The target is small ribosomal subunit protein bS6 from Actinomycetota: MKRPYEVVLIIDSALDEETIKSTLDKTTDLVKAQGGLVGRVEKWGRKRFAYELKNRLEGYYAIVELDAEPEVVAELDRVLSITDEVLRHKIIRTPEPSSKQKAAAKSVSESVA

The starting nanobody, numbered sequentially along its chain: QVQLVESGGGSVQAGGSLRLSCAASGKVLLIYAVGWFRQAPGKEREGVAALRAHTGETYYADSVKGRFTVSLDNAKNTVYLQMNSLKPEDTALYYCAAKIVILDEDEELVLERYWGQGTQVTVSA

Co-folded model of the target and the binder:
């Protein structure tokens, strides 16, 4: 059963824009090739770190929304862990998206929980 | 360590406005989601407003929809709650909460939830 996830990517910002784009494309292409659905890709751009990470003071932040089976997510996690262009990643399982915003107070709780 | 600090509470007459702030300090890599909760005396804590940082998507309790606006200044790691057309029933202790991406002691990304201590809002008739 496909489930909603969001992937936080911190990509080496010293790379040129073409390489950063291809790294993002590699991520989304892997999900699609494995039968997952890719949603919104939010490119936050270069952001300074509060502290040094892998000898970098900044990174390129992106968040990728996806809907995929757990096996696809496990493979993505593995591939991102060995992708040199990706300084760090985190795959977050998100609450089921509410197209109707069931009880608004409940949605607020779910959004931060 | 990350710490959330609310400010901007106070007393106001019905129909008035207040703006709450919630500043996140410390080793913040990314604010993922933020929310405002409130608790009135003798009542259970309830969600008021939330914002998903990367999408800009907002959620509001029905009781505040159209009157309250949540926003985030990513450069300052500060969350705001603009409260307009205040009513006596809005009187409560208001808390901010945030899910924040940090590095743990093994330098792995983790998503952690933080709570502020709260700021009092009192609305008189």
């Amino acid at each position: 059963m496909k489930r909603p996830y969001e992937v936080v990517l911190i990509i080496d910002s010293a790379l040129d824009e073409e390489t950063i784009k291809s790294t993002l494309d590699k991520t989304t292409d892997l999900v699609k090739a494995q039968g997952g659905l890719v949603g919104r890709v939010e490119k936050w751009g270069r952001k300074r770190f509060a502290y040094e990470l892998k000898n970098r003071l900044e990174g390129y932040y992106a968040i990728v929304e996806l809907d995929a089976e757990p096996e696809v997510v496990a493979e993505l996690d593995r591939v991102l862990s060995i992708t040199d262009e990706v300084l760090r990643h985190k795959i977050i399982r998100t609450p089921e998206p509410s197209s109707k915003q069931k009880a608004a107070a409940k949605s607020v709780s779910e959004s931060v929980a | 360590q990350v710490q959330l600090v609310e400010s901007g509470g106070g007393s106001v007459q019905a129909g008035g406005s207040l703006r709450l702030s919630c500043a996140a300090s410390g080793k913040v890599l990314l604010i993922y989601a933020v929310g405002w909760f409130r608790q009135a005396p003798g009542k259970e804590r309830e969600g008021v407003a939330a914002l998903r940082a990367h999408t800009g998507e907002t959620y509001y309790a029905d009781s505040v929809k159209g009157r309250f606006t949540v926003s985030l200044d990513n450069a300052k790691n500060t969350v705001y709650l603009q409260m307009n057309s205040l009513k006596p029933e809005d009187t409560a202790l208001y808390y901010c909460a945030a899910k924040i991406v940090i590095l743990d002691e093994d330098e792995e990304l983790v998503l952690e939830r933080y709570w502020g201590q709260g700021t009092q809002v009192t609305v008189s008739a």

All structures here are predictions, and every effect on binding is judged from them by computation, not measured.

## Trial 1: L109M

What happens when CDR3 of the binder takes the mutation L109M? Predicted affinity hardly moves. Leucine packs against target I10, R88, H89 and K90; methionine keeps these and reaches V8, while binder L29 loses target F49. Either long, nonpolar side chain seems to serve, and the starting design remains the parent.

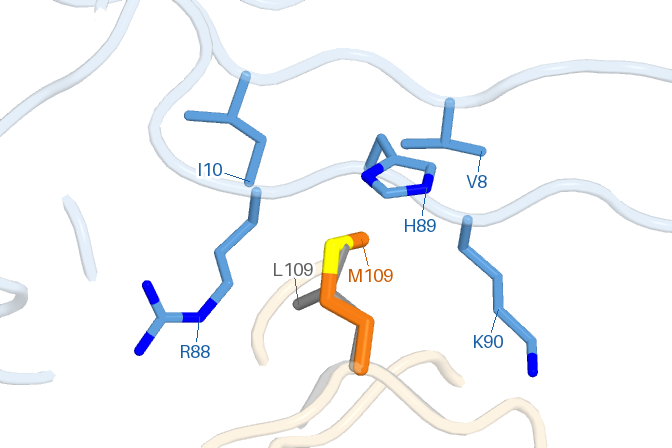
L109M beside target V8, I10, R88, H89 and K90, with the old side chain gray, the new one orange and target residues blue. These views use one predicted model apiece and draw its polar contacts as dashes; the discussion ignores those that don't recur across predictions.

## Trial 2: T55V

Does T55V in CDR2 make a difference? The design ranks about level with the parent. Threonine only grazes target R40 and E65, whereas valine, with a methyl replacing the hydroxyl, rests against R40 and E42. Nonpolar contact with these charged residues apparently adds little.

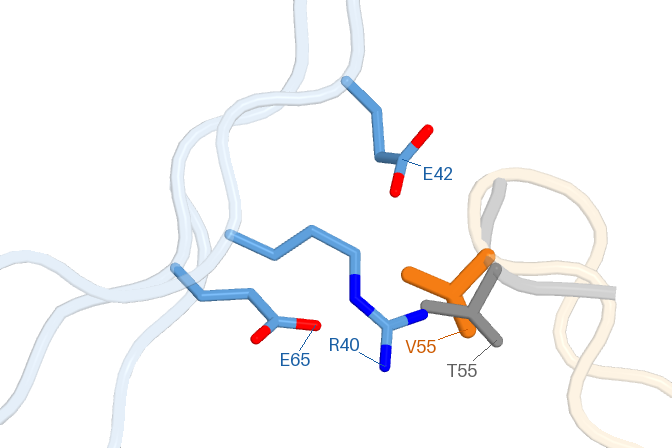
T55V with target R40, E42 and E65.

## Trial 3: E107D

And shortening a CDR3 acid with E107D? The modelled interaction is essentially unchanged. Both residues form a salt bridge and a backbone hydrogen bond with target R88, so the shorter reach appears sufficient.

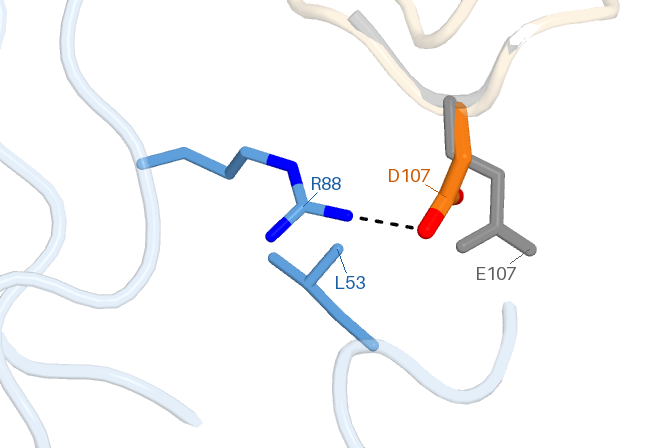
E107D near target L53 and R88.

## Trial 4: H54F

How does H54F fare in CDR2? Predicted affinity holds steady. Histidine hydrogen-bonds to target E6 and E65 and packs against E6, E42, W44 and I63. Phenylalanine retains only W44 and I63, suggesting that the ring's packing matters more than its polar bonds.

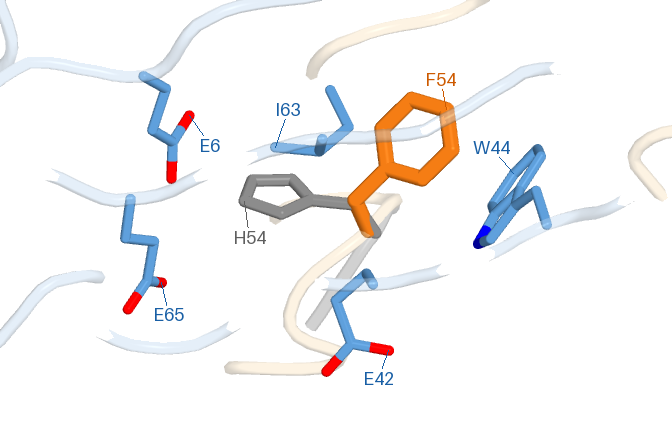
H54F among target E6, E42, W44, I63 and E65.

## Trial 5: K99L

What comes of removing a CDR3 charge with K99L? The ranking stays much the same. Lysine touches target V112 and A113 and hydrogen-bonds to the A113 backbone. Leucine lies against target S107, V108 and S111 instead, perhaps an even trade. The parent is still the starting design.

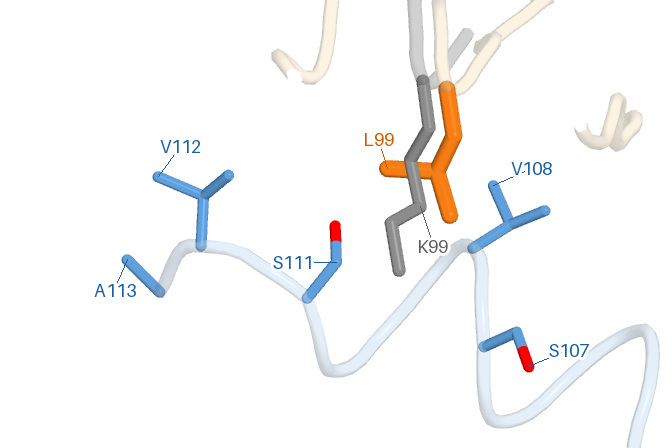
K99L alongside target S107, V108, S111, V112 and A113.

## Trial 6: L30E

What does L30E do in CDR1? Predicted affinity falls sharply. Leucine sits against target V8, W44 and Y61, while the glutamate variant cannot be placed with confidence. A likely reason is the cost of stripping water from a charge on this hydrophobic surface.

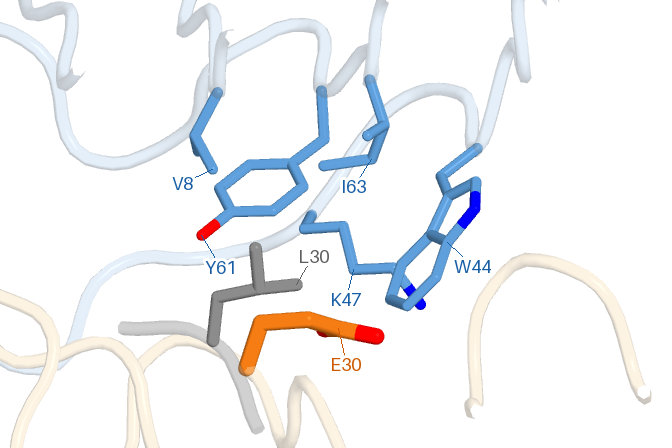
L30E with target V8, W44, Y61 and I63.

## Trial 7: L111E

How about the same substitution in CDR3, L111E? The modelled interaction gets weaker. Both side chains contact target I92, and binder L103 even picks up target R88. Isoleucine offers a carboxylate no polar partner, which probably explains the loss.

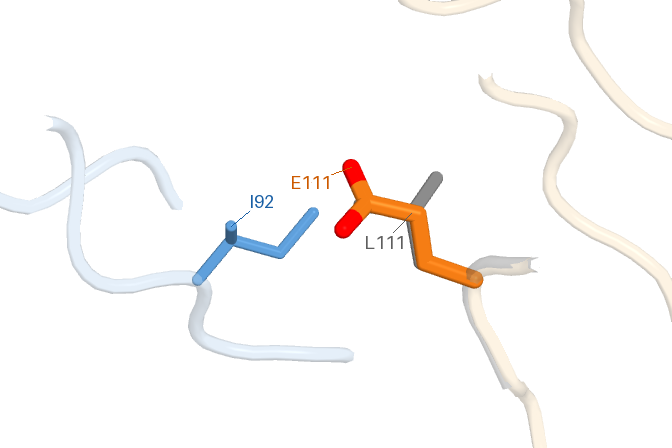
L111E next to target I92.

## Trial 8: T55D

Back in CDR2, what is the effect of T55D? It is expected to reduce affinity. Threonine skims target R40 and E65, and aspartate yields no reliable pose. Since neutral valine is tolerated, repulsion from target E42 and E65 is a plausible cause.

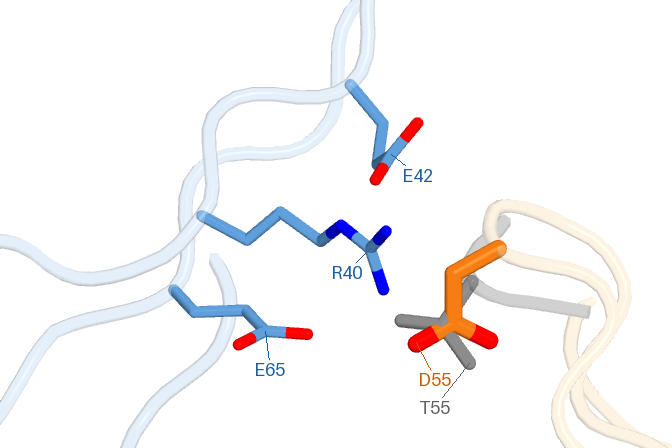
T55D near target R40, E42 and E65.

## Trial 9: R113W

What follows from R113W in the binder's CDR3? The design ranks worse. Arginine leans on target V112, near the end of the target chain, but with tryptophan the binding arrangement is uncertain. The broad, rigid ring may be hard to accommodate.

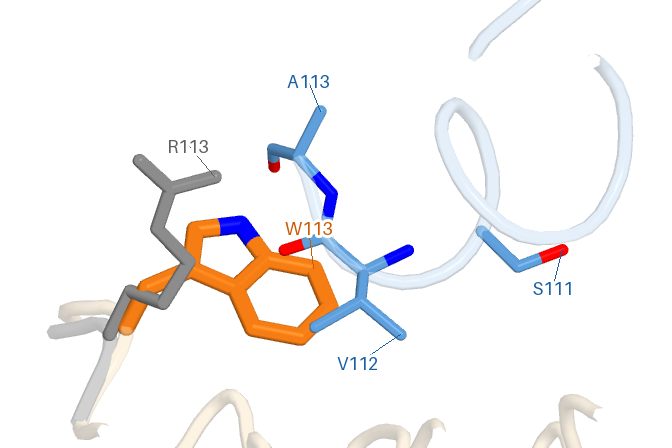
R113W laid onto the parent's pose, with target S111, V112 and A113.

## Trial 10: R113I

And R113I at the same position? Predicted affinity rises, making this the new parent. Isoleucine gives up target V112 and only brushes A113, but the whole pose shifts. Binder L29 gains target L57 and loses its backbone hydrogen bond to Y61. Binder Y32 gains target E42 and I63 and loses its bond to E6, while binder L30 leaves target V8. The benefit may come from this resettling, since isoleucine's own contact does not explain it.

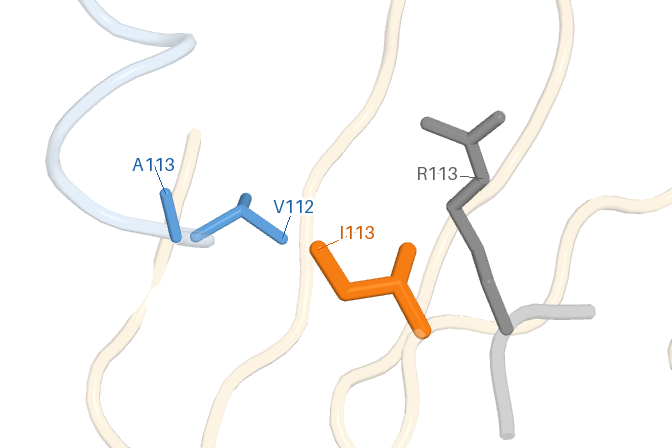
R113I beside target V112 and A113.

## Trial 11: Y32V

With R113I in place, what does Y32V do in CDR1? The modelled interaction gets stronger, and the mutation is kept. Tyrosine packs against target E42 and I63 and hydrogen-bonds to E65; valine touches only I63. Meanwhile, binder R52 gains a hydrogen bond to the backbone of target S111. Removing the ring may give neighbouring side chains room to settle.

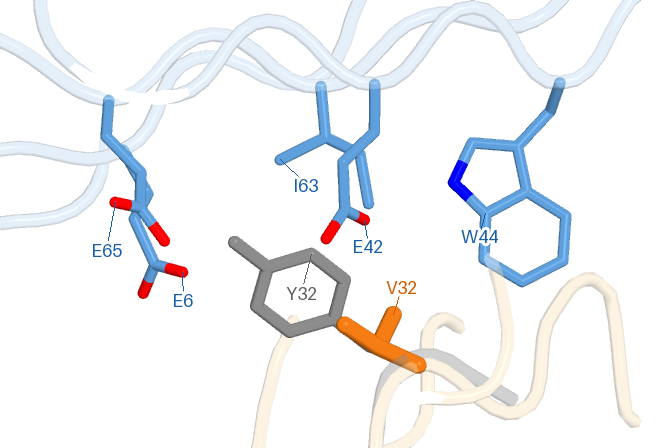
Y32V with target E6, E42, I63 and E65.

## Trial 12: V101L

What about lengthening a CDR3 side chain with V101L? Predicted affinity increases, so the parent becomes R113I/Y32V/V101L. Valine reaches target V8, and leucine spans V8 and Y61, plausibly fitting this nonpolar patch better. Binder R52 also bonds to the target A113 backbone, and binder E108 forms a salt bridge with target K90. In exchange, binder V32 loses target I63, and binder L111 loses target E6 and V8.

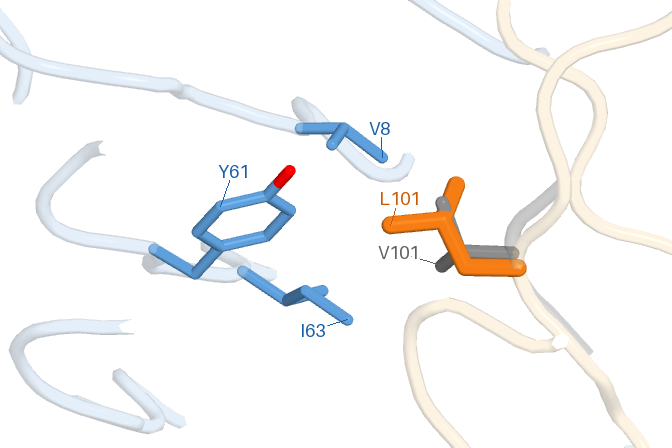
V101L against target V8, Y61 and I63.

## Trial 13: L109T

How does this parent respond to L109T in CDR3? It ranks far worse. Leucine now packs against target V8, I10 and K90, whereas threonine makes only glancing contact with I10, L57, R88 and K90. The salt bridge from binder E108 to target K90 also disappears. Given the earlier tolerance of methionine, threonine is probably too short and polar.

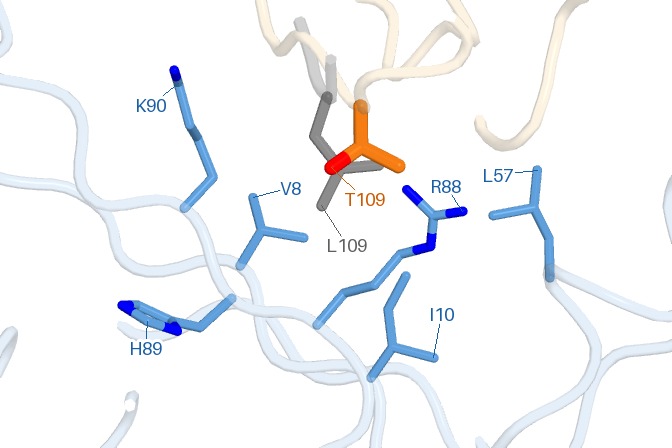
L109T with target V8, I10, L57, R88 and K90.

## Trial 14: L30F

What does an aromatic ring bring to CDR1 in L30F? Predicted affinity decreases. Phenylalanine keeps leucine's contacts with target W44, Y61 and I63 and adds F49. However, binder V28 loses its backbone hydrogen bond to target Y51, binder L29 loses target Y61, and binder L111 leaves target I92 for E6 and I63. Taken with glutamate, this suggests the site selects for size as well as hydrophobicity.

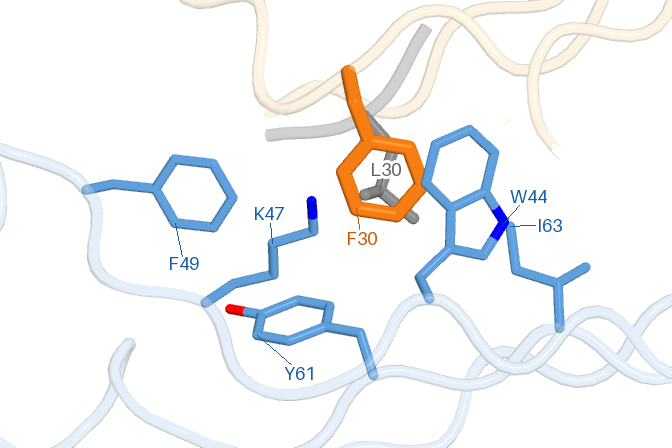
L30F among target W44, F49, Y61 and I63.

## Trial 15: L29Y

And L29Y, one position along? The modelled interaction weakens. Leucine nestles among target F49, L57 and Y61. Tyrosine holds F49 and L57 but loses Y61, as does binder L30. The larger side chain may push CDR1 away from that target ring.

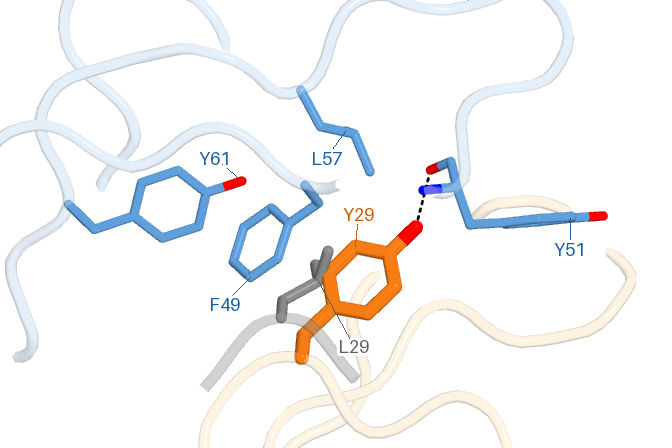
L29Y with target F49, Y51, L57 and Y61.

## Trial 16: K99A

What happens when K99A trims the CDR3 lysine? Predicted affinity drops steeply. In this parent, lysine forms a salt bridge with target E6 and both touches and hydrogen-bonds to target A113; alanine leaves no trustworthy pose. Leucine was tolerated on the starting design, so the cause could be lost bulk, or a charge that matters more in the shifted pose.

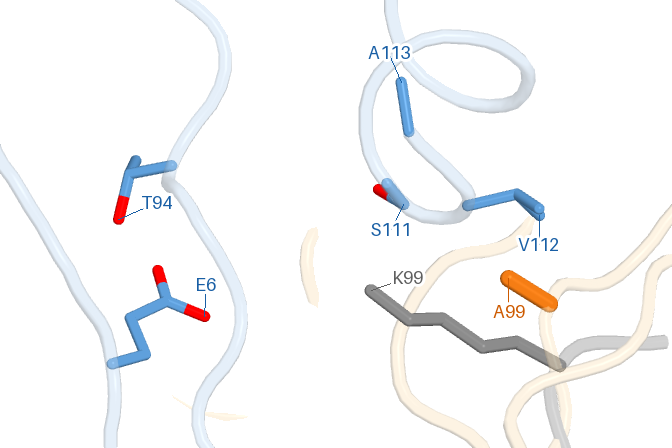
K99A near target E6, S111, V112 and A113.

## Trial 17: K27R

Does exchanging CDR1 bases with K27R matter? The predicted effect is negligible, and the parent stays. Both side chains lie against target Y51. Arginine also comes close to the positive charge of target R56, with no evident net penalty.

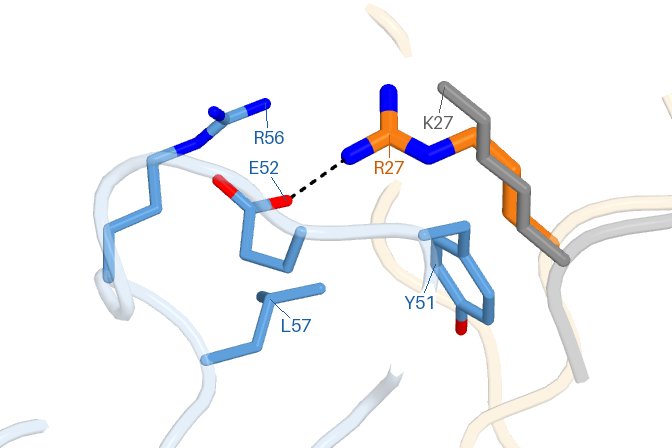
K27R beside target Y51 and R56.

## Trial 18: L101M

What does L101M do in CDR3? It is expected to reduce affinity greatly. Methionine keeps target V8 and Y61 and adds I63, but binder L29 and L30 both lose target Y61, and binder R52 loses its bond to target A113. With leucine ahead of both valine and methionine, shape seems decisive: the longer, unbranched chain may disturb CDR1.

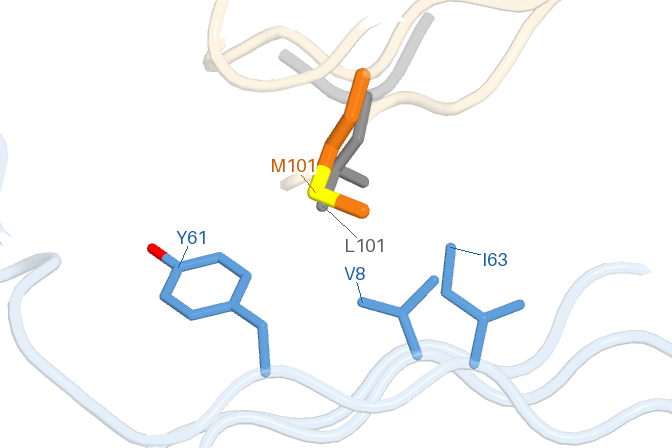
L101M against target V8, Y61 and I63.

## What the target wants

The best design carries Y32V/V101L/R113I and ranks far better than the start, with a confidently predicted interface: QVQLVESGGGSVQAGGSLRLSCAASGKVLLIVAVGWFRQAPGKEREGVAALRAHTGETYYADSVKGRFTVSLDNAKNTVYLQMNSLKPEDTALYYCAAKILILDEDEELVLEIYWGQGTQVTVSA

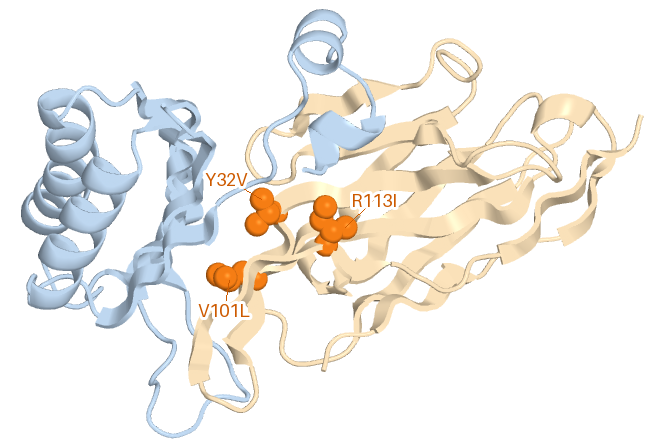
The final complex, with the target pale blue, the binder pale orange and the side chains that differ from the start as orange spheres.

The predictions favor a closely fitted hydrophobic core. Leucines at binder positions 29, 30 and 101 surround target Y61 and between them cover V8, W44, F49, L57 and I63. Binder 109 prefers a long nonpolar residue against target V8, I10 and K90, and binder 111 a nonpolar one against target I92. Valine is favored over tyrosine at binder 32, and isoleucine over arginine or tryptophan at binder 113, probably for indirect reasons.

Charged pairs accompany this core in the model: binder K99 with target E6, binder R52 with target E42 and E65, binder E107 with target R56 and R88, and binder E108 with target K90. Binder F37 and A50 rest on the target's terminal helix, though they go untested.

The predictions disfavor acids at binder 30, 55 and 111, larger rings at 29 and 30, methionine at 101, and short side chains at 99 and 109. Above all, they favor side chains that fill their own site while leaving their neighbours' contacts with target Y61 intact.